Designing a nanobody against an anti-sigma factor antagonist

What should a binder offer an arginine that has two lysines for company on one side and a pair of phenylalanines on the other? That arginine sits on a helix of an anti-sigma factor antagonist from an unclassified Prevotella, a protein of the family that frees sigma factors by occupying their inhibitors. The binder is a nanobody, which reaches its target through three loops, CDR1, CDR2 and CDR3.

Target sequence: MDFEVYQIGEQLDSFNSQEVQDGIKAIMDKGSNVVIDMTACDYISSTGLRVLLYSKKVTAAKGLNLYLVGVRDKVKDVMEVTGFNTFFESFSTMEECMEKVKE
Starting nanobody: EVQLVESGGGLVRAGGSLRLSCAASLRDSDAEYYTIGWFRQDPGKEREFVAAILLILDATSYPDSVKGRFTISKDNARNAVYLQMNNLKPEDTAVYYCAVADGSGRNIELYQYWGQGTQVTVSS

Predicted structure:
Amino acid sequence: MDFEVYQIGEQLDSFNSQEVQDGIKAIMDKGSNVVIDMTACDYISSTGLRVLLYSKKVTAAKGLNLYLVGVRDKVKDVMEVTGFNTFFESFSTMEECMEKVKE
Amino acid sequence: EVQLVESGGGLVRAGGSLRLSCAASLRDSDAEYYTIGWFRQDPGKEREFVAAILLILDATSYPDSVKGRFTISKDNARNAVYLQMNNLKPEDTAVYYCAVADGSGRNIELYQYWGQGTQVTVSS
Repeated sequence: MDFEVYQIGEQLDSFNSQEVQDGIKAIMDKGSNVVIDMTACDYISSTGLRVLLYSKKVTAAKGLNLYLVGVRDKVKDVMEVTGFNTFFESFSTMEECMEKVKE
Repeated sequence: EVQLVESGGGLVRAGGSLRLSCAASLRDSDAEYYTIGWFRQDPGKEREFVAAILLILDATSYPDSVKGRFTISKDNARNAVYLQMNNLKPEDTAVYYCAVADGSGRNIELYQYWGQGTQVTVSS
């Protein structure tokens, strides 16, 4: 199973949403599954949540998988309150994610 | 501004079908990120979740009480969301409301805008 990791910095919001969306698109254009590493991410805005939702739409349309790693603390709370967490397969650590994608 | 108008309610015998419409005026260019839901309310009770669709993913959700009998769908050309209700039972009698959330699923607190409701009555 081919996949590539895109790492989110300290935040995902309106200031970097286009850059993140472009980076994820580059992975999908290669035909690779996407792992979004959020272990360094302390903040997500509504614009950021929409990048994740859009990425889910596009990966599904291409028959690719999208995984989240390291959603925690405030970011986890935001995703749970909005209910958007239910649309993503999420792992606490990269190691757990790697074990899943090997299966 | 969001405006919602329900229609399609009425009286039907048990086992019958109805299709409710929610005409949604969503002026936001990001409207695809909204969820449109249906809730129903018996007199004197809290509103009960019936169905929802997150527009960008076409992701639908239903409680067990209606799963397999009710289907929510969207029609982008008509800016409408439908609730197809089949095999109706007397316990489905209620006022049905459509609502919009910038969120997902069945949590009623996420729904900020509501229609005025349409009555569905299922006779035995």

Residues are numbered sequentially along each chain. The arginine is Arg50, the lysines are Lys56 and Lys57, and the phenylalanines are Phe84 and Phe87. In the starting model, the binder's Asp30 and Asp102 form salt bridges with Arg50, and its Glu32 pairs with Lys57. Tyr33, Leu54, Ile56, Leu57 and Ala59 add packing, and Ser104 lies along Thr82.

Structures and outcomes alike come from computation; no experiment has yet checked any of them. Each trial is judged against the template, meaning the best design so far, and a variant predicted to be better becomes the new template.

Trial 1. Leu54 to Phe and Ile56 to Arg fall in CDR2; Asp102 to Gly and Ser104 to Arg fall in CDR3. In the template, Leu54 packs against Phe84 and Phe87, Ile56 against Leu53 and Lys57, and Asp102 holds Arg50 by charge. Ser104 shares a backbone-to-backbone hydrogen bond with Thr82 and touches both phenylalanines. What do the four changes do together?
Result: The variant is a far poorer predicted binder, and the template stands. The model finds no reliable placement for it, so new contacts cannot be read. A likely reason is charge: two arginines arrive at an already positive site as an acid leaves. The share of each change is unknown.

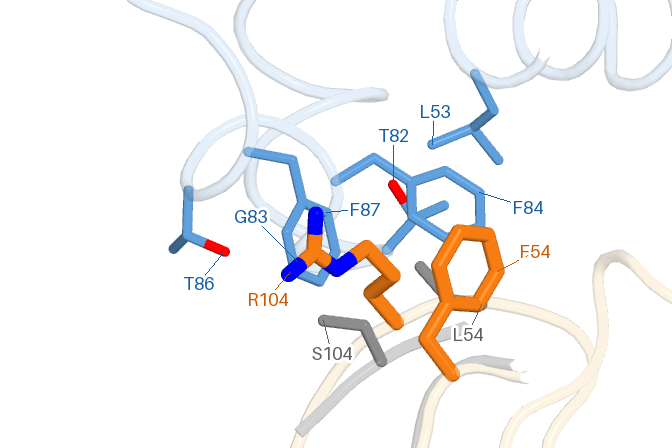
Leu54 to Phe and Ser104 to Arg, modelled on the earlier pose near Thr82, Phe84 and Phe87, with old side chains gray, new ones orange and target residues blue. Each close-up shows one of several predicted models, with close polar atoms joined by dashes; some don't hold up in repeat predictions, and the text doesn't count them.

Trial 2. Three changes fall in CDR1, Asp30 to Arg, Glu32 to Pro and Tyr33 to His, and one in CDR2, Ile56 to Met. Asp30 packs on Arg50 and pairs with its charge, Glu32 pairs with Lys57, Tyr33 covers Arg50 and Leu53, and Ile56 rests on Leu53 and Lys57. Can this corner be rebuilt?
Result: The set is predicted to be very harmful, and the template is kept. Again the modelled complex is too uncertain to show contacts. Both CDR1 acids facing basic target residues are gone, one replaced by a positive charge, which probably contributes.

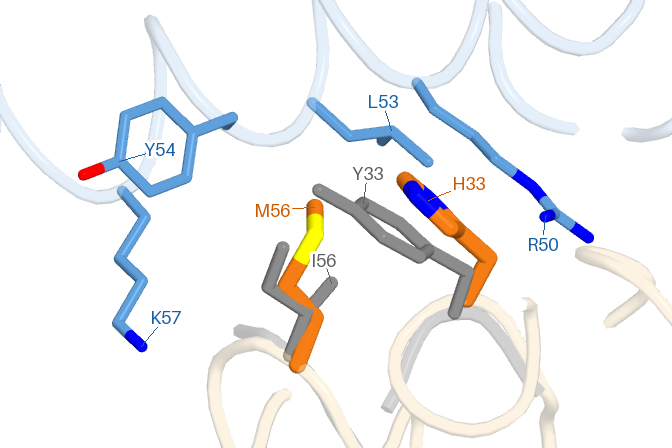
Tyr33 to His and Ile56 to Met, modelled on the earlier pose beside the target's Arg50, Leu53, Tyr54 and Lys57.

Trial 3. Now a single change in CDR2, Ile56 to Leu. The old residue packs on Leu53 and Lys57, and the new one is equally greasy and much the same size. Does the swap matter?
Result: Computed binding goes down sharply, so Ile56 stays. Leu56 still reaches Leu53 and Lys57, and Leu54 gains contact with Leu53 while Tyr33 loses it. These contacts do not explain so large a drop; the different branching of the side chain may fit less well.

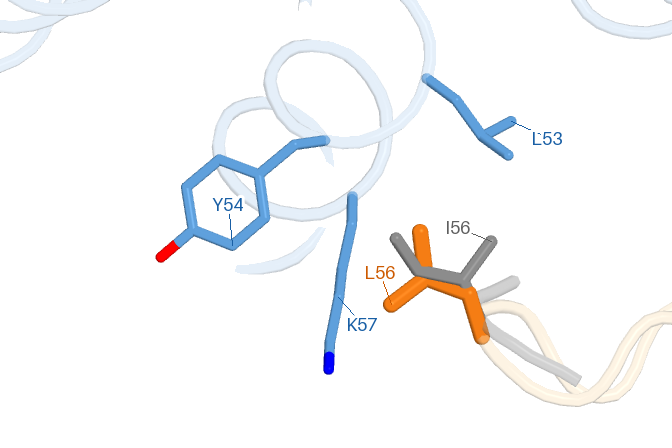
Ile56 to Leu beside the target's Leu53, Tyr54 and Lys57.

Trial 4. Leu54 to Lys, also alone, puts a charged side chain where leucine packs on Phe84 and Phe87. How does the site receive it?
Result: The change is predicted to be very harmful, and the template does not move. No dependable pose emerges. The probable reason is polarity: a charged group is poorly suited to a patch made by two phenylalanines.

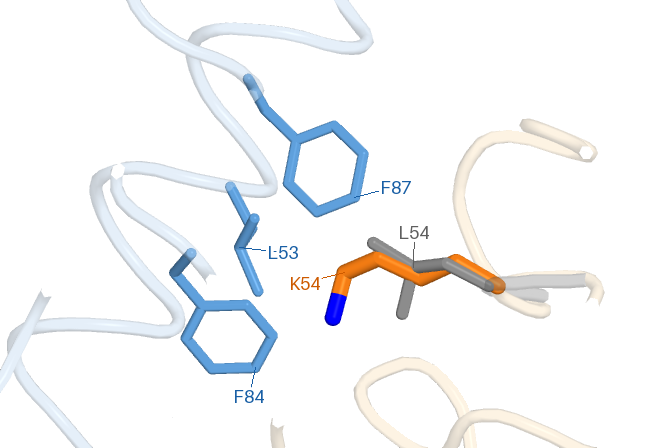
Leu54 to Lys, modelled on the earlier pose near the target's Leu53, Phe84 and Phe87.

Trial 5. Four changes span the loops: Tyr33 to Phe and Tyr34 to Asp in CDR1, Leu54 to Phe in CDR2, and Ser104 to His in CDR3. Tyr33 packs on Arg50 and Leu53, while Tyr34 only grazes Arg50. Leu54 covers Phe84 and Phe87, and Ser104 has its backbone bond to Thr82 plus contact with those phenylalanines. Is more aromatic character an advantage?
Result: This is a far poorer predicted binder, and none of the changes is carried forward. The model cannot settle the complex, so contacts give no explanation. The bulkier side chains at 54 and 104 may fit badly, but nothing here separates the four.

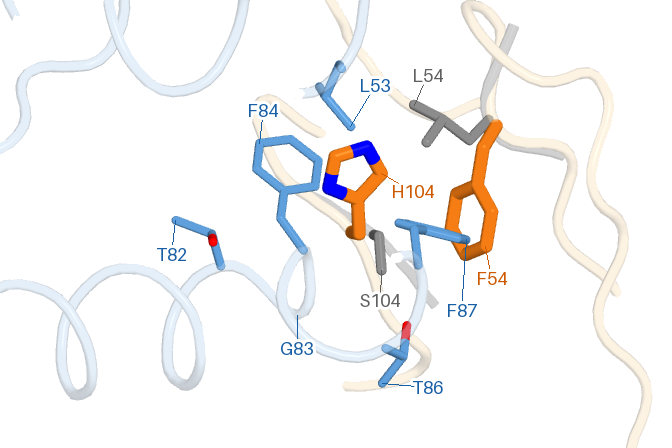
Leu54 to Phe and Ser104 to His, modelled on the earlier pose near the target's Thr82, Phe84 and Phe87.

Trial 6. Tyr33 to Trp, in CDR1, is tested alone. Tyrosine packs on Arg50 and Leu53; would a larger aromatic ring do as well?
Result: Computed binding goes down by a large margin, and Tyr33 remains. Trp33 keeps its packing on Arg50 but exchanges Leu53 for Tyr54. Its greater size may push it off the spot that tyrosine fills.

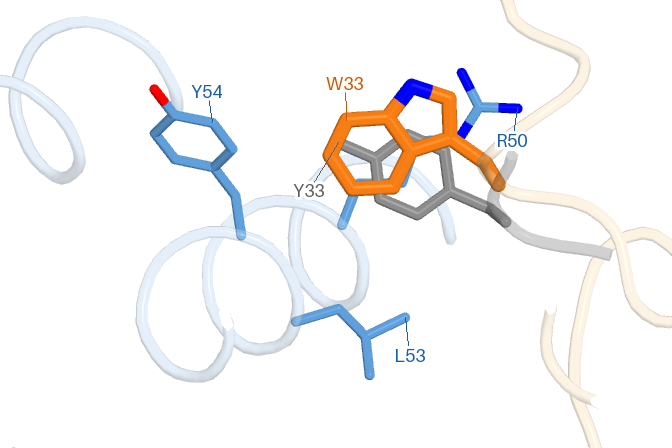
Tyr33 to Trp beside the target's Arg50, Leu53 and Tyr54.

Trial 7. Asp28 to Ser lies in CDR1, and Gly105 to Ile and Leu110 to Tyr in CDR3. Asp28 and Gly105 make no lasting contact with the target, and Leu110 only brushes Val81 and Thr82. Can quiet positions be put to work?
Result: The trio is predicted to be helpful, and all three changes enter the template. Ile105 forms a backbone-to-backbone hydrogen bond with Thr82 and packs on Gly83 and Phe87, while Tyr110 packs on Thr82. Ser104 gives up its own backbone bond and both phenylalanines; its side chain now bonds to the backbone of Thr82 and packs there. Ser28 still touches nothing steadily. New greasy surface against Phe87 is a plausible reason, though the changes are not separated.

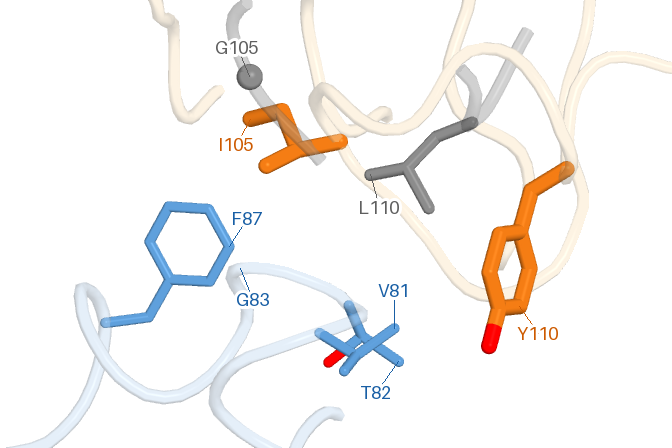
Gly105 to Ile and Leu110 to Tyr near the target's Val81, Thr82, Gly83 and Phe87.

Trial 8. The acids are altered: Asp30 to Glu and Glu32 to Ile in CDR1, Asp102 to Tyr in CDR3. Asp30 and Asp102 both pair with Arg50, and Glu32 with Lys57. Must these charges stay?
Result: The variant is a far poorer predicted binder, and the template is unchanged. Glu30 keeps a salt bridge with Arg50, and Tyr102 packs on Ser46 and Arg50 and hydrogen-bonds with Arg50. Ile32 finds no lasting partner, however, and Tyr33 lets go of Leu53, as Ser104 does of Thr82. Losing two acids at a basic site is the likely reason, with no single change shown to be at fault.

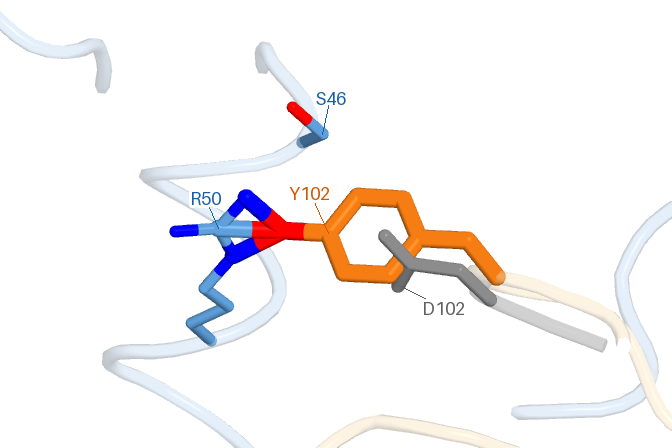
Asp102 to Tyr beside the target's Ser46 and Arg50.

Trial 9. Ala59 to Gly, in CDR2, stands alone. It removes the small side chain that packs on Phe87. What follows from having less there?
Result: The change is predicted to be helpful, and Gly59 joins the template. Yet contacts shrink: Gly59 merely skims Phe87, and Tyr110 no longer packs on Thr82. The contacts therefore do not account for the gain; relief of crowding is one possibility.

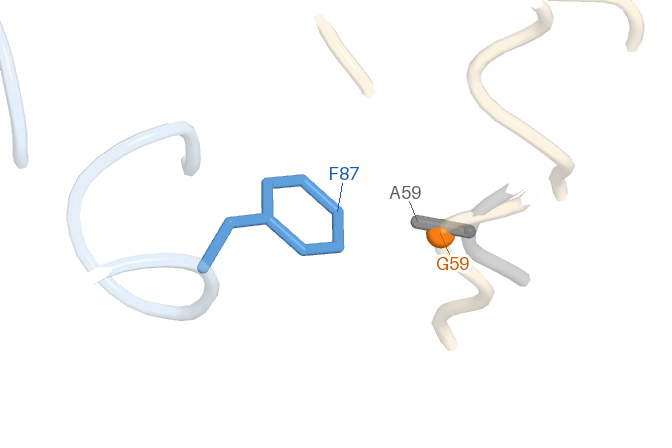
Ala59 to Gly beside the target's Phe87.

Trial 10. CDR2 takes Leu54 to Gln and Ile56 to Leu; CDR3 takes Ser104 to Asp and Ile105 to Leu. Leu54 now packs on Leu53, Phe84 and Phe87, and Ile56 on Leu53, Tyr54 and Lys57. Ser104 packs on Thr82 and bonds through its side chain to that residue's backbone. Ile105 has its own backbone bond to Thr82 and covers Gly83 and Phe87. Do close relatives and polar substitutes serve here?
Result: Computed binding goes down steeply, and the template holds. No trustworthy pose appears. Polar glutamine in place of leucine beside the phenylalanines is a likely burden, but the four changes cannot be told apart.

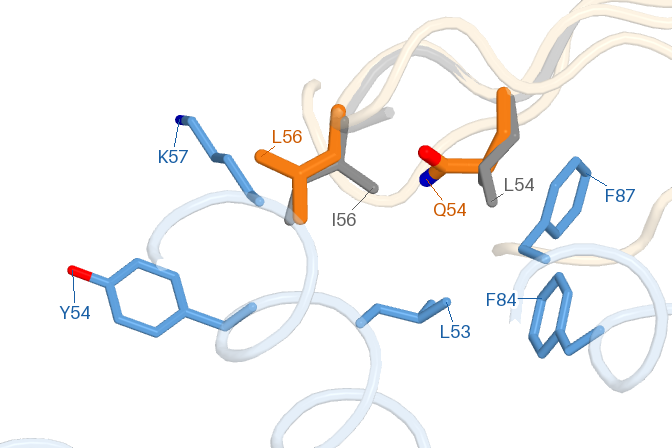
Leu54 to Gln and Ile56 to Leu, modelled on the earlier pose near the target's Leu53, Tyr54, Lys57, Phe84 and Phe87.

Trial 11. Ile56 to Tyr is in CDR2, with Gly103 to Asn and Tyr110 to Val in CDR3. Ile56 packs on Leu53, Tyr54 and Lys57; Gly103 lightly meets Thr82 and Phe84, and Tyr110 lightly meets Val81. Is an aromatic ring welcome at 56 in this company?
Result: The set is predicted to be very harmful, and it is dropped. Tyr56 packs on the same three residues, Asn103 only grazes its surroundings, and Val110 touches nothing steadily. Leu57 gains Leu53, but Glu32 loses its salt bridge with Lys57, Tyr33 loses Leu53, and Ser104 loses its hydrogen bond. The larger Tyr56 may disturb its neighbors, although the changes came together.

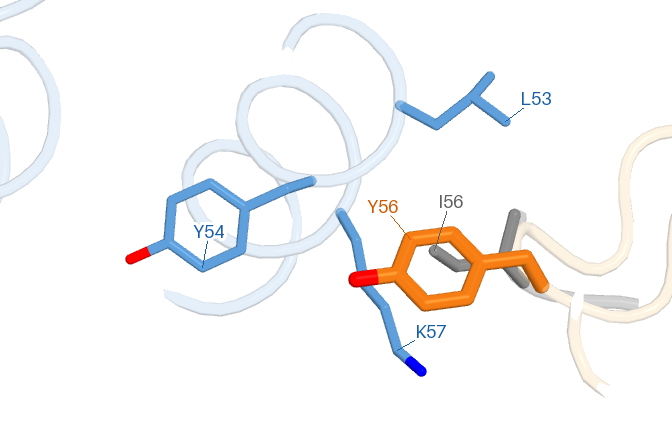
Ile56 to Tyr beside the target's Leu53, Tyr54 and Lys57.

Trial 12. CDR1 receives Asp30 to Asn and Thr35 to Ser, and CDR3 receives Gly103 to Leu and Tyr110 to Phe. Asp30 packs on and pairs with Arg50, Thr35 has no steady contact, Gly103 skims Thr82 and Phe84, and Tyr110 skims Val81. Can the site spare one charge if it gains greasy surface?
Result: The variant is a better predicted binder, and all four changes become part of the template. Asn30 still packs on Arg50 without the salt bridge, and Ser35 stays out of contact. Leu103 packs on Ser46, Arg50 and Phe84, and Phe110 on Val81. Leu54 lets go of Leu53, and Ser104 no longer packs on Thr82. The nonpolar surface added at 103 probably helps, but its share is not isolated.

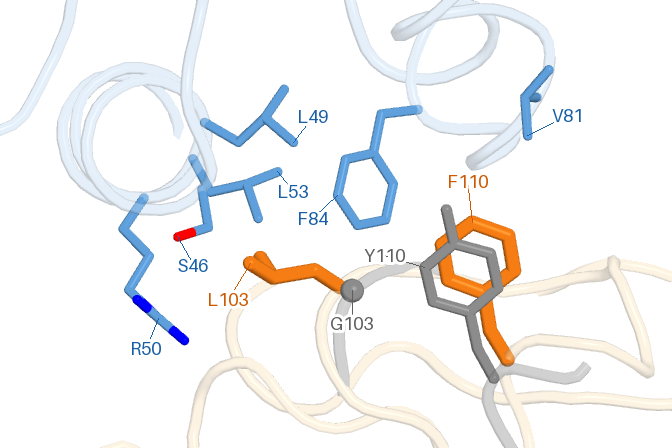
Gly103 to Leu and Tyr110 to Phe near the target's Ser46, Arg50, Val81 and Phe84.

Trial 13. Gly59 to Ile falls in CDR2, and Ser104 to Thr, Arg106 to Phe and Asn107 to Tyr in CDR3. All four old residues make only light contact: Gly59 with Phe87, Ser104 with Val81, Thr82 and Phe84, Arg106 with Thr82, and Asn107 with Val81. Does more bulk mean better binding?
Result: Computed binding goes down, and the template stays as it is. The newcomers do make contact: Ile59 with Phe87, Phe106 with Gly83 and Thr86, Tyr107 with Val81, and Thr104 with Thr82, where its side chain also bonds to the backbone. Leu103 gains Leu49. In exchange, Leu54 loses Phe84, Ile56 loses Tyr54, and Ile105 loses Gly83. The added bulk may displace packing that matters more.

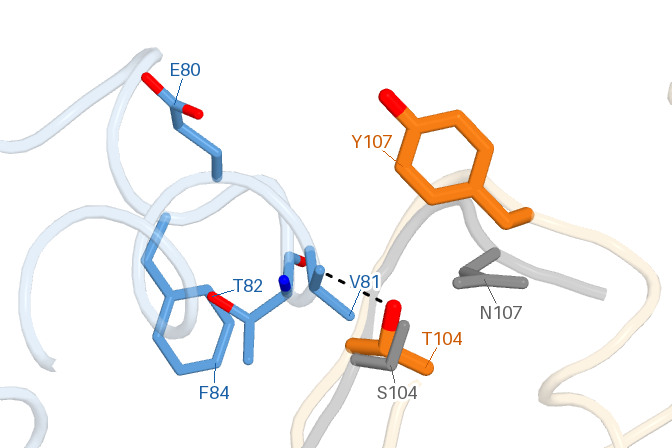
Ser104 to Thr and Asn107 to Tyr near the target's Val81, Thr82 and Phe84.

Trial 14. Arg106 to Thr, in CDR3, is a lone change. The arginine just grazes Thr82. Is its long, charged side chain needed?
Result: The change is predicted to be harmless, with binding about level, and the template keeps Arg106. Thr106 skims Thr82 and Gly83, while the side chain of Asn107 gains a hydrogen bond to the backbone of Val81. Arg106 had little contact to lose, which fits the small effect.

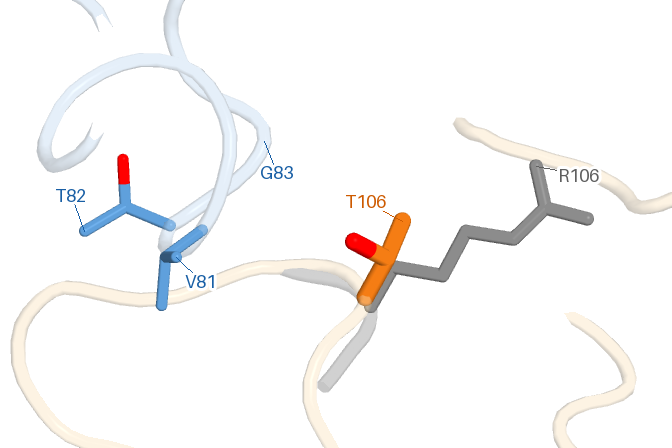
Arg106 to Thr near the target's Val81, Thr82 and Gly83.

Trial 15. Ser104 to Val, again alone in CDR3, replaces a polar residue that lightly touches Val81, Thr82 and Phe84. Does its polarity count?
Result: Predicted binding is essentially unchanged, and Ser104 stays in the template. Val104 packs on Thr82. Both side chains are small, which may be why the site tolerates either.

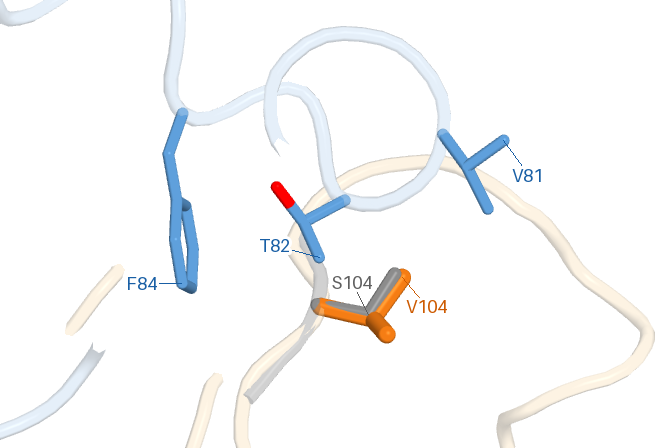
Ser104 to Val near the target's Val81, Thr82 and Phe84.

Trial 16. The changes are Glu32 to Val in CDR1, Ile56 to Leu and Leu57 to Lys in CDR2, and Asp102 to Glu in CDR3. Glu32 pairs with Lys57 and Asp102 with Arg50; Ile56 packs on Leu53, Tyr54 and Lys57, and Leu57 on Lys56, Lys57 and Phe87. Can the charges be rearranged this way?
Result: This is a far poorer predicted binder, and the template survives intact. The model gives no firm placement. A new lysine near Lys56 and Lys57, just as Glu32 disappears, probably brings repulsion, though the blame cannot be divided.

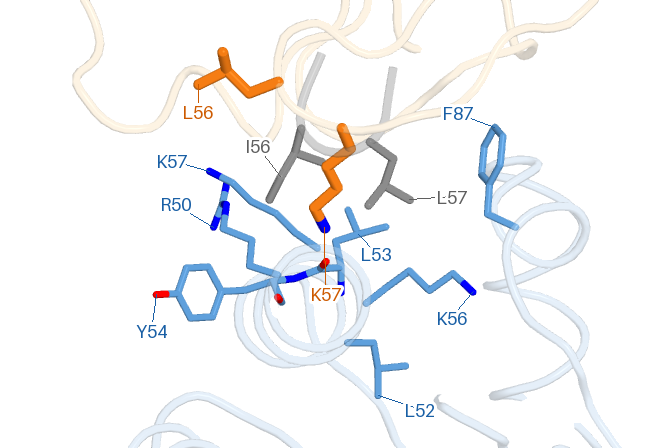
Ile56 to Leu and Leu57 to Lys, modelled on the earlier pose near the target's Leu53, Tyr54, Lys56, Lys57 and Phe87.

Trial 17. Asn30 to Asp is in CDR1, Gly59 to Ala in CDR2, and Ser104 to Ala and Ile105 to Gly in CDR3. Asn30 packs on Arg50, and Gly59 and Ser104 make only light contacts. Ile105 has its backbone bond to Thr82 and packs on Gly83 and Phe87. Does regaining an acid make up for trimming CDR3?
Result: Computed binding goes down greatly, and the template is retained. Asp30 does regain its salt bridge with Arg50, and Ala59 packs on Phe87. Gly105 keeps only the backbone bond, and Ala104 only grazes Thr82 and Phe84. Leu54 trades Phe84 for Leu53, Ile56 loses Tyr54, and Phe110 gains Thr82. The missing greasy side chain at 105 is a likely cause, not an isolated one.

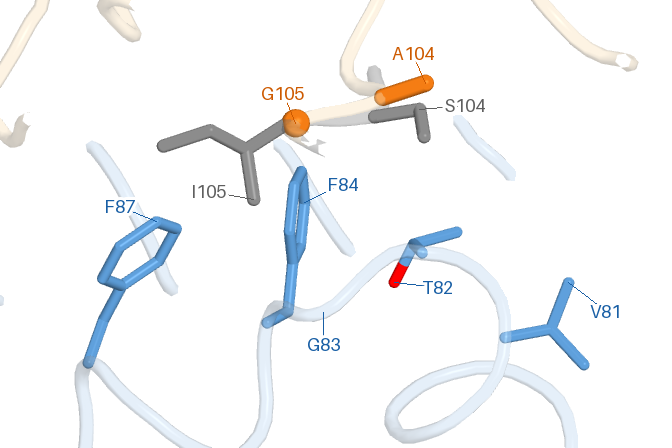
Ser104 to Ala and Ile105 to Gly near the target's Thr82, Gly83, Phe84 and Phe87.

The best design overall is the template formed in Trial 12, a far better predicted binder than the starting nanobody. It carries Asp28 to Ser, Asp30 to Asn, Thr35 to Ser, Ala59 to Gly, Gly103 to Leu, Gly105 to Ile and, at position 110, Leu to Phe by way of Tyr.

Final nanobody: EVQLVESGGGLVRAGGSLRLSCAASLRSSNAEYYSIGWFRQDPGKEREFVAAILLILDGTSYPDSVKGRFTISKDNARNAVYLQMNNLKPEDTAVYYCAVADLSIRNIEFYQYWGQGTQVTVSS

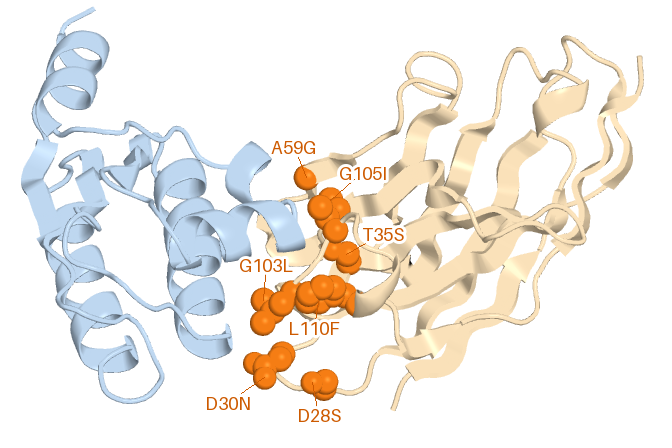
The whole final complex, with the target pale blue, the binder pale orange and the side chains that differ from the start shown as orange spheres.

What does this target want from a binder? The predictions favor acids placed against its basic residues: Glu32 facing Lys57 and Asp102 facing Arg50. Every set that replaced either one did much worse, even with glutamate at 102, but always alongside other changes. Position 30 is more forgiving, since Asn30 belongs to the best design.

Around the charges, the predictions favor a close nonpolar fit. Ile56 has the clearest case in CDR2, because even leucine alone is costly. Leucine suits 54, where lysine alone is very harmful, and Tyr33 is preferred to tryptophan. Leu57 is best left greasy, though its only replacement, lysine, came in a group. In CDR3, Leu103, Ile105 and Phe110 cover Phe84, Phe87 and Val81, and each arrived in a helpful set rather than alone.

Small is enough at 59, where glycine alone improves on alanine, and at 104, where serine and valine are about equal. Position 106 accepts arginine or threonine. What the predictions advise against is added positive charge near Arg50, Lys56 and Lys57, polar groups against the phenylalanines, and bulk added merely to gain contacts.